Scientist: The target is the response regulator of citrate/malate metabolism from Hoeflea.

Target sequence: MINTHSILVIEDDETDYDIVRRNFSKVAGHAFEIFHCVNVEDAIDLLSKKSIDLVLLDNHLGPEIDIRASLPRLRKAGYTNPIGILSSDVENETVEQFDSLGGDFRMSKDELDPKAIQFFLNELSKSALPNDCDEDYS

Starting binder: SRALREARDDFLEIMKKGPYPREEALRKFREYMARLKRILPERSDAEVLDWAERQLREEGRKRLTVKQWRQAMEVVAEVRAQ

The two are predicted to dock like this:
């Protein structure tokens, strides 16, 4: 199993960031290095300097900035590891498009607790393992 | 494998309306497994379950919220433990 060690949280609200950081600190058996950026520009700069295993991206990073703009910029900058979308409204039309924009999962900020973190870290590490070739089951 | 993909997509749409009470989620997953077994009658229960789990990990992650996805994976684990 591959453990995720470096997490980048892209969030412009300090209270929301602190909640994410505190929940990660409650996950037993892991040592996390958590980085925080308040905008995509700083995140791209950080990604050029650090190896990041998981990005958590808030859907809104300002009045007119959502994942339609921010998500593709992260991928075009060359980041290929998982991106999870954090939203106060996971059923929002834009957030539901996360997969086509290059995201890997979505979750409510209200539901981000240590169990949820353990769950998605575990599932993402399994997807990172070499997969069998898909078999035709026709 | 169109039949398999259709069965998977139907199950994902069911889980997208979740989460459900635990017993209902289990019943829906068992119905899905029965459908898969009818499509793949010569595969063992374990092989079908393994395929279903991979599909939920890969496609469920993209189609479901974390809460729905977690429930789907929990019912897989429970069925495997039986």
């Amino acid at each position: 199993m591959i453990n995720t060690h470096s997490i980048l949280v892209i969030e412009d609200d300090e209270t929301d960031y602190d909640i994410v950081r505190r929940n990660f600190s409650k996950v037993a058996g892991h040592a996390f290095e958590i980085f925080h950026c308040v905008n995509v520009e700083d995140a791209i700069d950080l990604l050029s300097k650090k190896s990041i295993d998981l990005v958590l991206l808030d859907n809104h990073l300002g009045p007119e900035i959502d994942i339609r703009a921010s998500l593709p910029r992260l991928r075009k900058a060359g980041y290929t590891n998982p991106i999870g979308i954090l939203s106060s409204d996971v059923e929002n039309e834009t957030v539901e498009q996360f997969d086509s924009l290059g995201g890997d999962f979505r979750m409510s900020k209200d539901e981000l607790d240590p169990k949820a973190i353990q769950f998605f870290l575990n599932e993402l590490s399994k997807s990172a393992l070499p997969n069998d070739c898909d078999e035709d089951y026709s | 494998s169109r039949a398999l993909r259709e069965a998977r997509d139907d199950f994902l749409e069911i889980m997208k309306k979740g989460p459900y009470p635990r017993e209902e989620a289990l019943r829906k997953f068992r119905e899905y497994m029965a459908r898969l077994k009818r499509i793949l009658p010569e595969r063992s229960d374990a092989e079908v379950l393994d395929w279903a789990e991979r599909q939920l990990r890969e496609e469920g992650r993209k189609r479901l919220t974390v809460k729905q996805w977690r429930q789907a994976m929990e019912v897989v684990a429970e069925v495997r433990a039986q």

All structures and binding effects here are computational predictions, not experimental measurements.

What does the binder replacement R43K do?

Colleague: It is predicted to be neutral, so the parent sequence stays. Arginine and lysine both rest against target Y137 from this loop, suggesting that either long, positive side chain serves.

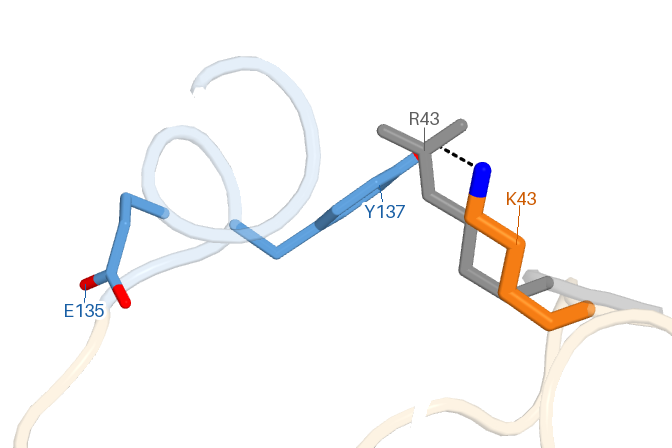
R43K near target E135 and Y137, with the old side chain gray, the new one orange and target residues blue. In every panel, a dashed line is a polar contact in that particular model; only those that persist from model to model count as bonds in the text.

Scientist: What about R57H/R61E/K62L, in helix 3?

Colleague: Predicted affinity falls sharply, and the binder cannot be placed reliably. In the parent sequence, R57 forms a salt bridge with target E123, R61 hydrogen-bonds to the backbone of target D104, and K62 touches target D99. Removing positive charge beside these acids may be costly, but no replacement is isolated.

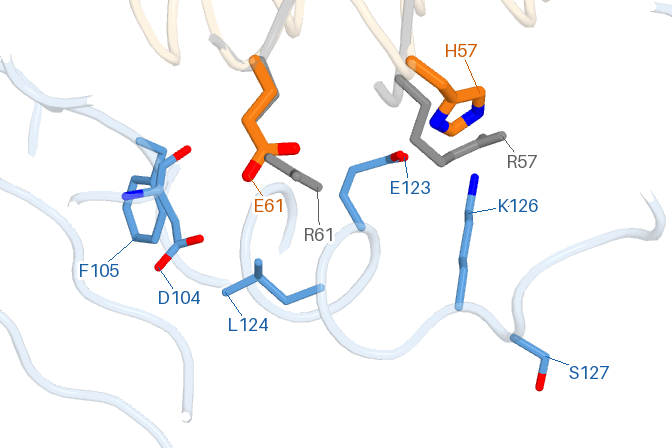
R61E and R57H near target D104, E123 and K126.

Scientist: And R61W alone?

Colleague: The binder is far less likely to bind, by the model. No dependable complex emerges. Both variants lacking R61 fare badly, so its slender, positive side chain probably matters beside target D104.

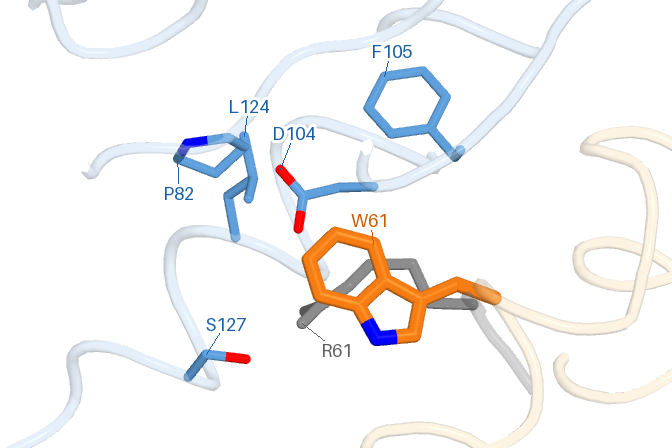
R61W near target P82, D104 and F105.

Scientist: How does R54K fare?

Colleague: Predicted affinity hardly moves. This helix 3 position grazes target Y137 before and target D132 and C133 afterward, so little seems at stake.

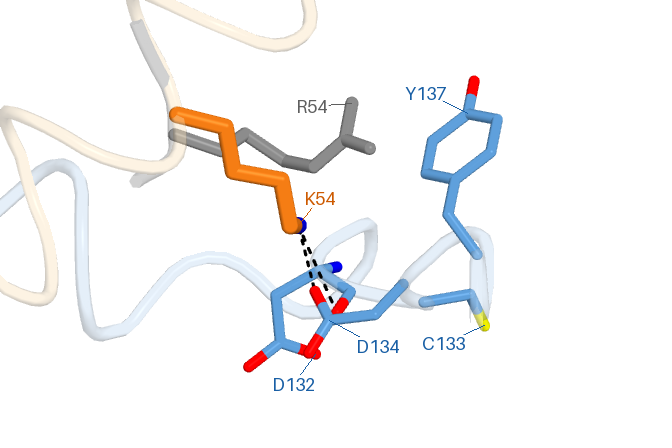
R54K near target D132, C133 and Y137.

Scientist: And the same exchange nearby, R57K?

Colleague: It is also predicted to be neutral. Lysine loses the salt bridge to target E123 and the packing against target K126, whose positive charge stays close. That bridge appears dispensable.

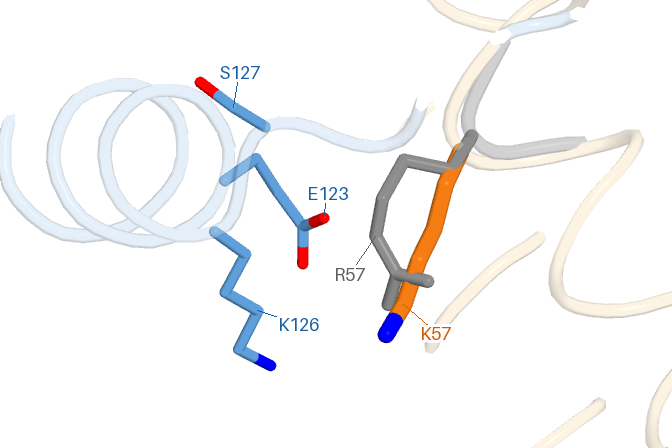
R57K near target E123 and K126.

Scientist: What happens with T65S, in the loop before helix 4?

Colleague: Expected binding is about the same. Threonine sits against target V90, while serine, a methyl group smaller, only brushes it and target R106. That methyl apparently contributes little.

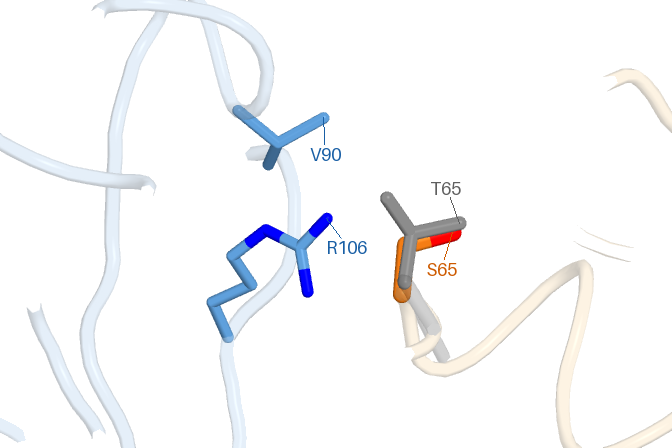
T65S near target V90 and R106.

Scientist: What does the step R57E/K62R bring?

Colleague: No appreciable change in predicted affinity, so the starting design remains the parent sequence. Position 57 faces both charges: glutamate pairs with target K126 but sits near target E123, plausibly trading one attraction and repulsion for another. R62 keeps lysine's contact with target D99.

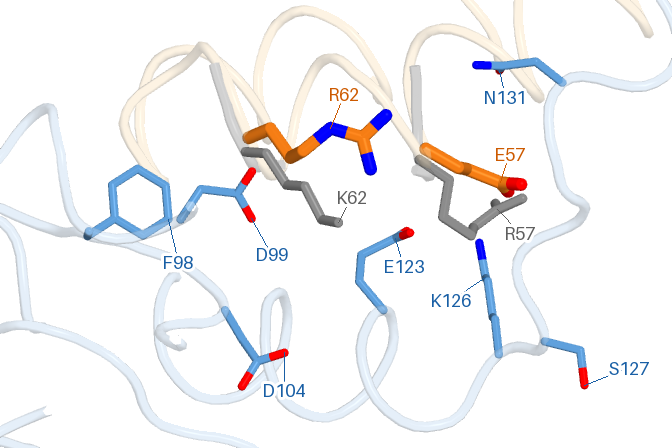
R57E/K62R near target D99, E123 and K126.

Scientist: And L56V, in helix 3?

Colleague: Predicted affinity rises, and V56 enters the parent sequence. Neither side chain consistently touches the target, so the contacts don't explain the gain.

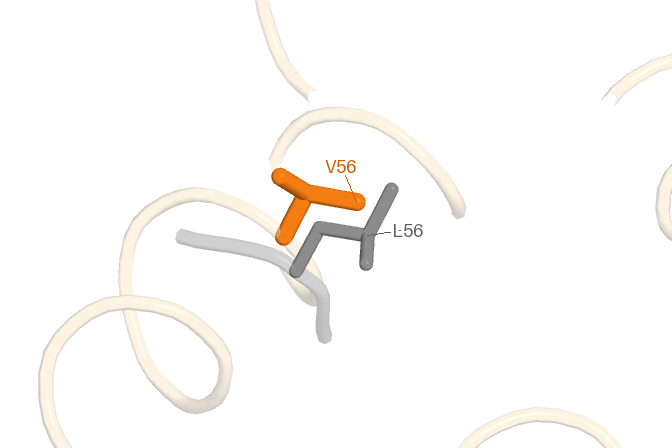
L56V, with no target residue near enough to show.

Scientist: What about R70I, in helix 4?

Colleague: It is expected to hurt and is dropped. Both side chains lie against target F119. Binder K67 gains a backbone hydrogen bond to target E111, but binder V66 loses its packing with target F105 and its backbone pairing with target R106. Binder R54 also loses a salt bridge to target D132. Isoleucine, branched near the backbone, may shift how the helix sits.

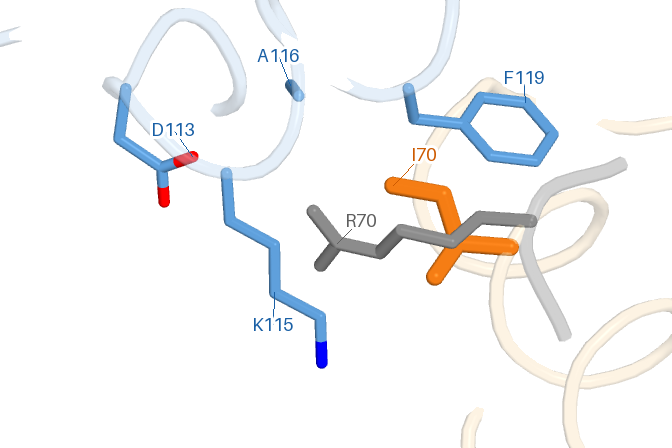
R70I near target K115, A116 and F119.

Scientist: How does D50A do?

Colleague: It is predicted to be beneficial and is kept. This helix 3 position has no lasting target contact either way. Elsewhere, binder I39 meets target Y137 and binder R70 meets the like-charged target K115, while salt bridges to target E96 and D132 disappear, as does a repulsion with target R106. Alanine favors helices more than aspartate, so the benefit may be indirect.

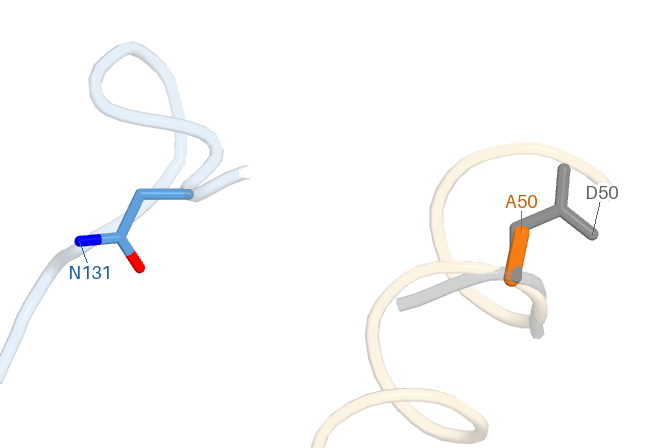
D50A near target N131.

Scientist: And V66D/R70K, both in helix 4?

Colleague: The pair is predicted to be strongly deleterious, leaving no trustworthy binding arrangement. V66 normally nestles among target F105, M107, F119 and F120. Burying a charge in that hydrophobic patch is the likely problem, though R70K may contribute.

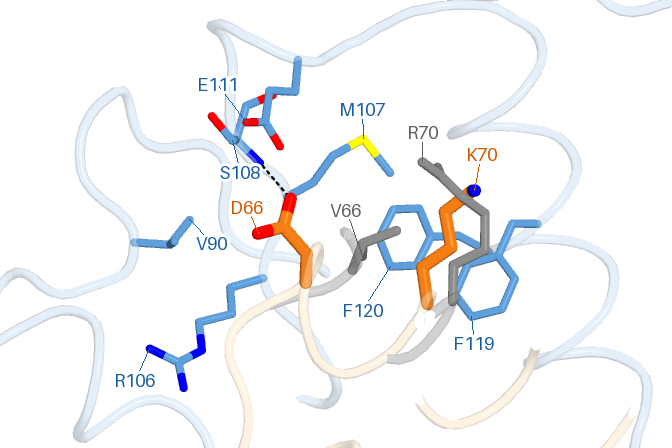
V66D/R70K near target M107, F119 and F120.

Scientist: What about Q68R/R70M, in the same helix?

Colleague: Binding becomes more likely, by the model, and both are carried forward. R68 forms a salt bridge with target E91, where glutamine had no regular partner. M70 still lies against target K115 and F119, without arginine's repulsion of that lysine, which now pairs with binder E74. Binder K67 switches its salt bridge from target E111 to D113. An uncharged, unbranched chain may suit position 70, but either replacement could supply the gain.

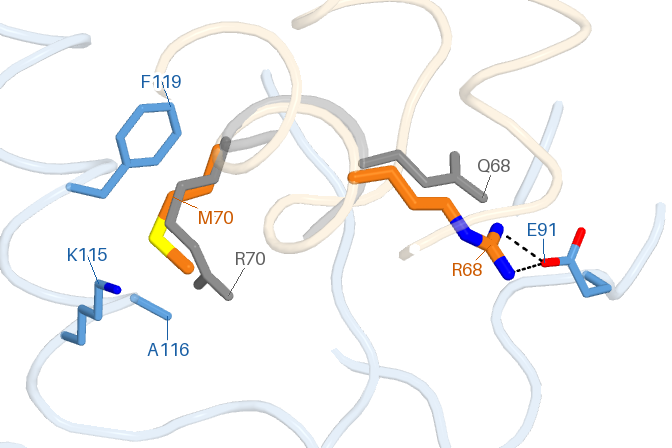
Q68R/R70M near target E91, K115 and F119.

Scientist: What follows from Q55P?

Colleague: A large fall in predicted affinity. Glutamine only skims target C133, whereas proline meets target Y137, which also gains a backbone hydrogen bond from binder W51. Proline lacks the amide hydrogen a helix needs, so disruption of helix 3 probably outweighs those contacts.

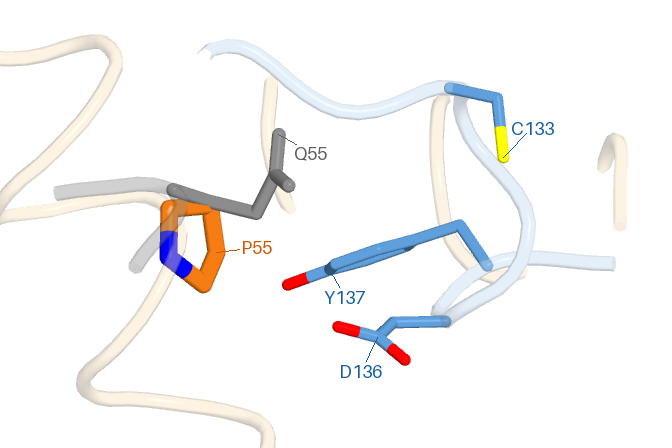
Q55P near target C133, D136 and Y137.

Scientist: And V56L/R63K/T65R?

Colleague: This step is expected to hurt badly, so the parent sequence stands. L56 still makes no sustained contact but undoes an earlier gain, and K63 loses arginine's backbone hydrogen bond to target R106. R65 keeps touching target V90 and adds a salt bridge to target E111. Despite new packing along helix 4, binder V66 again loses target F105 and R106, as with R70I. The blame cannot be divided.

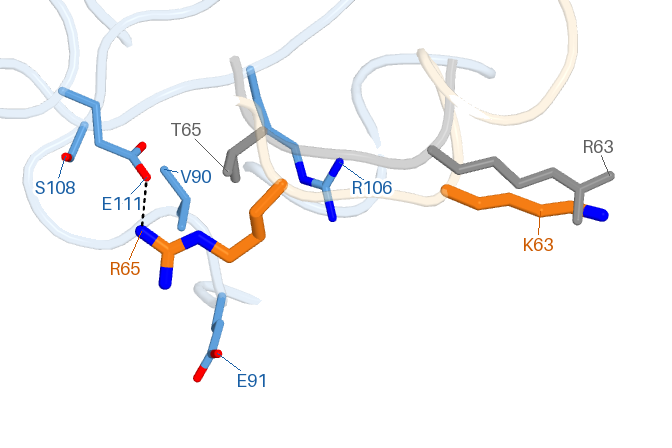
T65R and R63K near target V90, R106 and E111.

Scientist: How about W51L/R54Y/T65Q?

Colleague: Together they are predicted to be neutral and aren't kept. L51 reaches target Y137, where tryptophan no longer has a stable contact. Y54 lies against target C133 and hydrogen-bonds to target D134, whereas arginine grazed target D132. Q65 preserves packing with target V90 and R106, and binder R68 loses its bridge to target E91. Added contacts need not improve predicted binding.

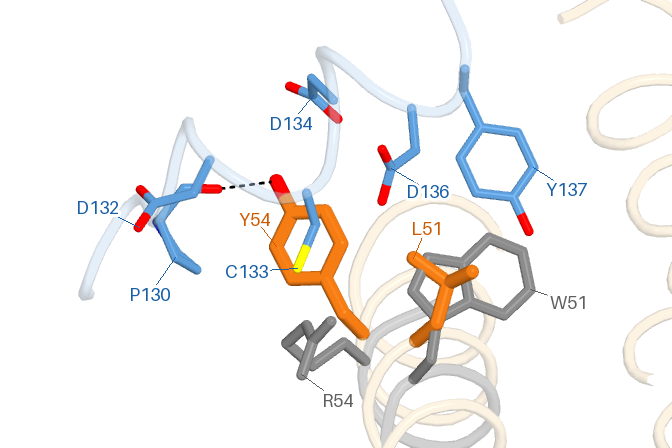
R54Y and W51L near target C133, D134 and Y137.

Scientist: And W51D/K62L/K67Y?

Colleague: Predicted affinity rises, and all three are kept. D51 packs against and hydrogen-bonds to target Y137, despite the nearby negative charge of target D134. L62 still touches target D99. Y67 trades lysine's salt bridge with target D113 for a hydrogen bond, spreads across target E111, D113 and A116, and adds a backbone hydrogen bond to E111. Binder R5 and R8 also reach target Y137, while the bridge to target E91 goes. Tyrosine's broad ring may help, but the credit belongs to the combination.

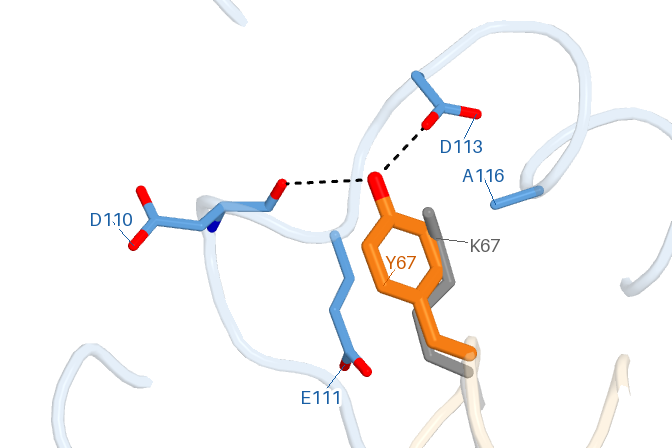
K67Y near target E111, D113 and A116.

Scientist: Which design is best overall?

Colleague: The one carrying D50A/W51D/L56V/K62L/K67Y/Q68R/R70M. It is predicted to bind far better than the start, with a confidently modelled interface.

Final binder: SRALREARDDFLEIMKKGPYPREEALRKFREYMARLKRILPERSDAEVLADAERQVREEGRLRLTVYRWMQAMEVVAEVRAQ

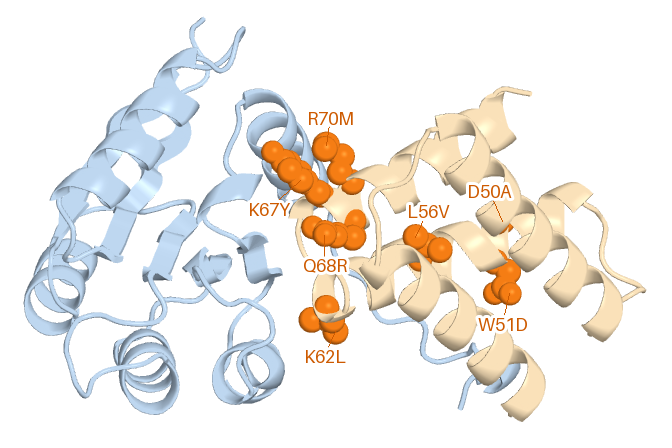
The final complex, with the target pale blue, the binder pale orange and changed side chains as orange spheres.

Scientist: So what does this target want from a binder?

Colleague: The predictions favor a hydrophobic face on helix 4: V66, W69, M70 and M73 covering target F105, M107, F119 and F120, with V66 paired to the backbone of target R106. Around it, they favor R61 beside target D104 and, within the combinations tried, Y67 over target E111 and D113, R68, which ends up paired with target E111, and E74 opposite target K115. Binder A50 and V56 are favored without steady contact, while positions 43, 54, 57 and 65 tolerate conservative replacements.

They argue against proline in helix 3, tryptophan at 61, isoleucine at 70, probably a charge at 66, and changes that pull V66 away from target F105 and R106.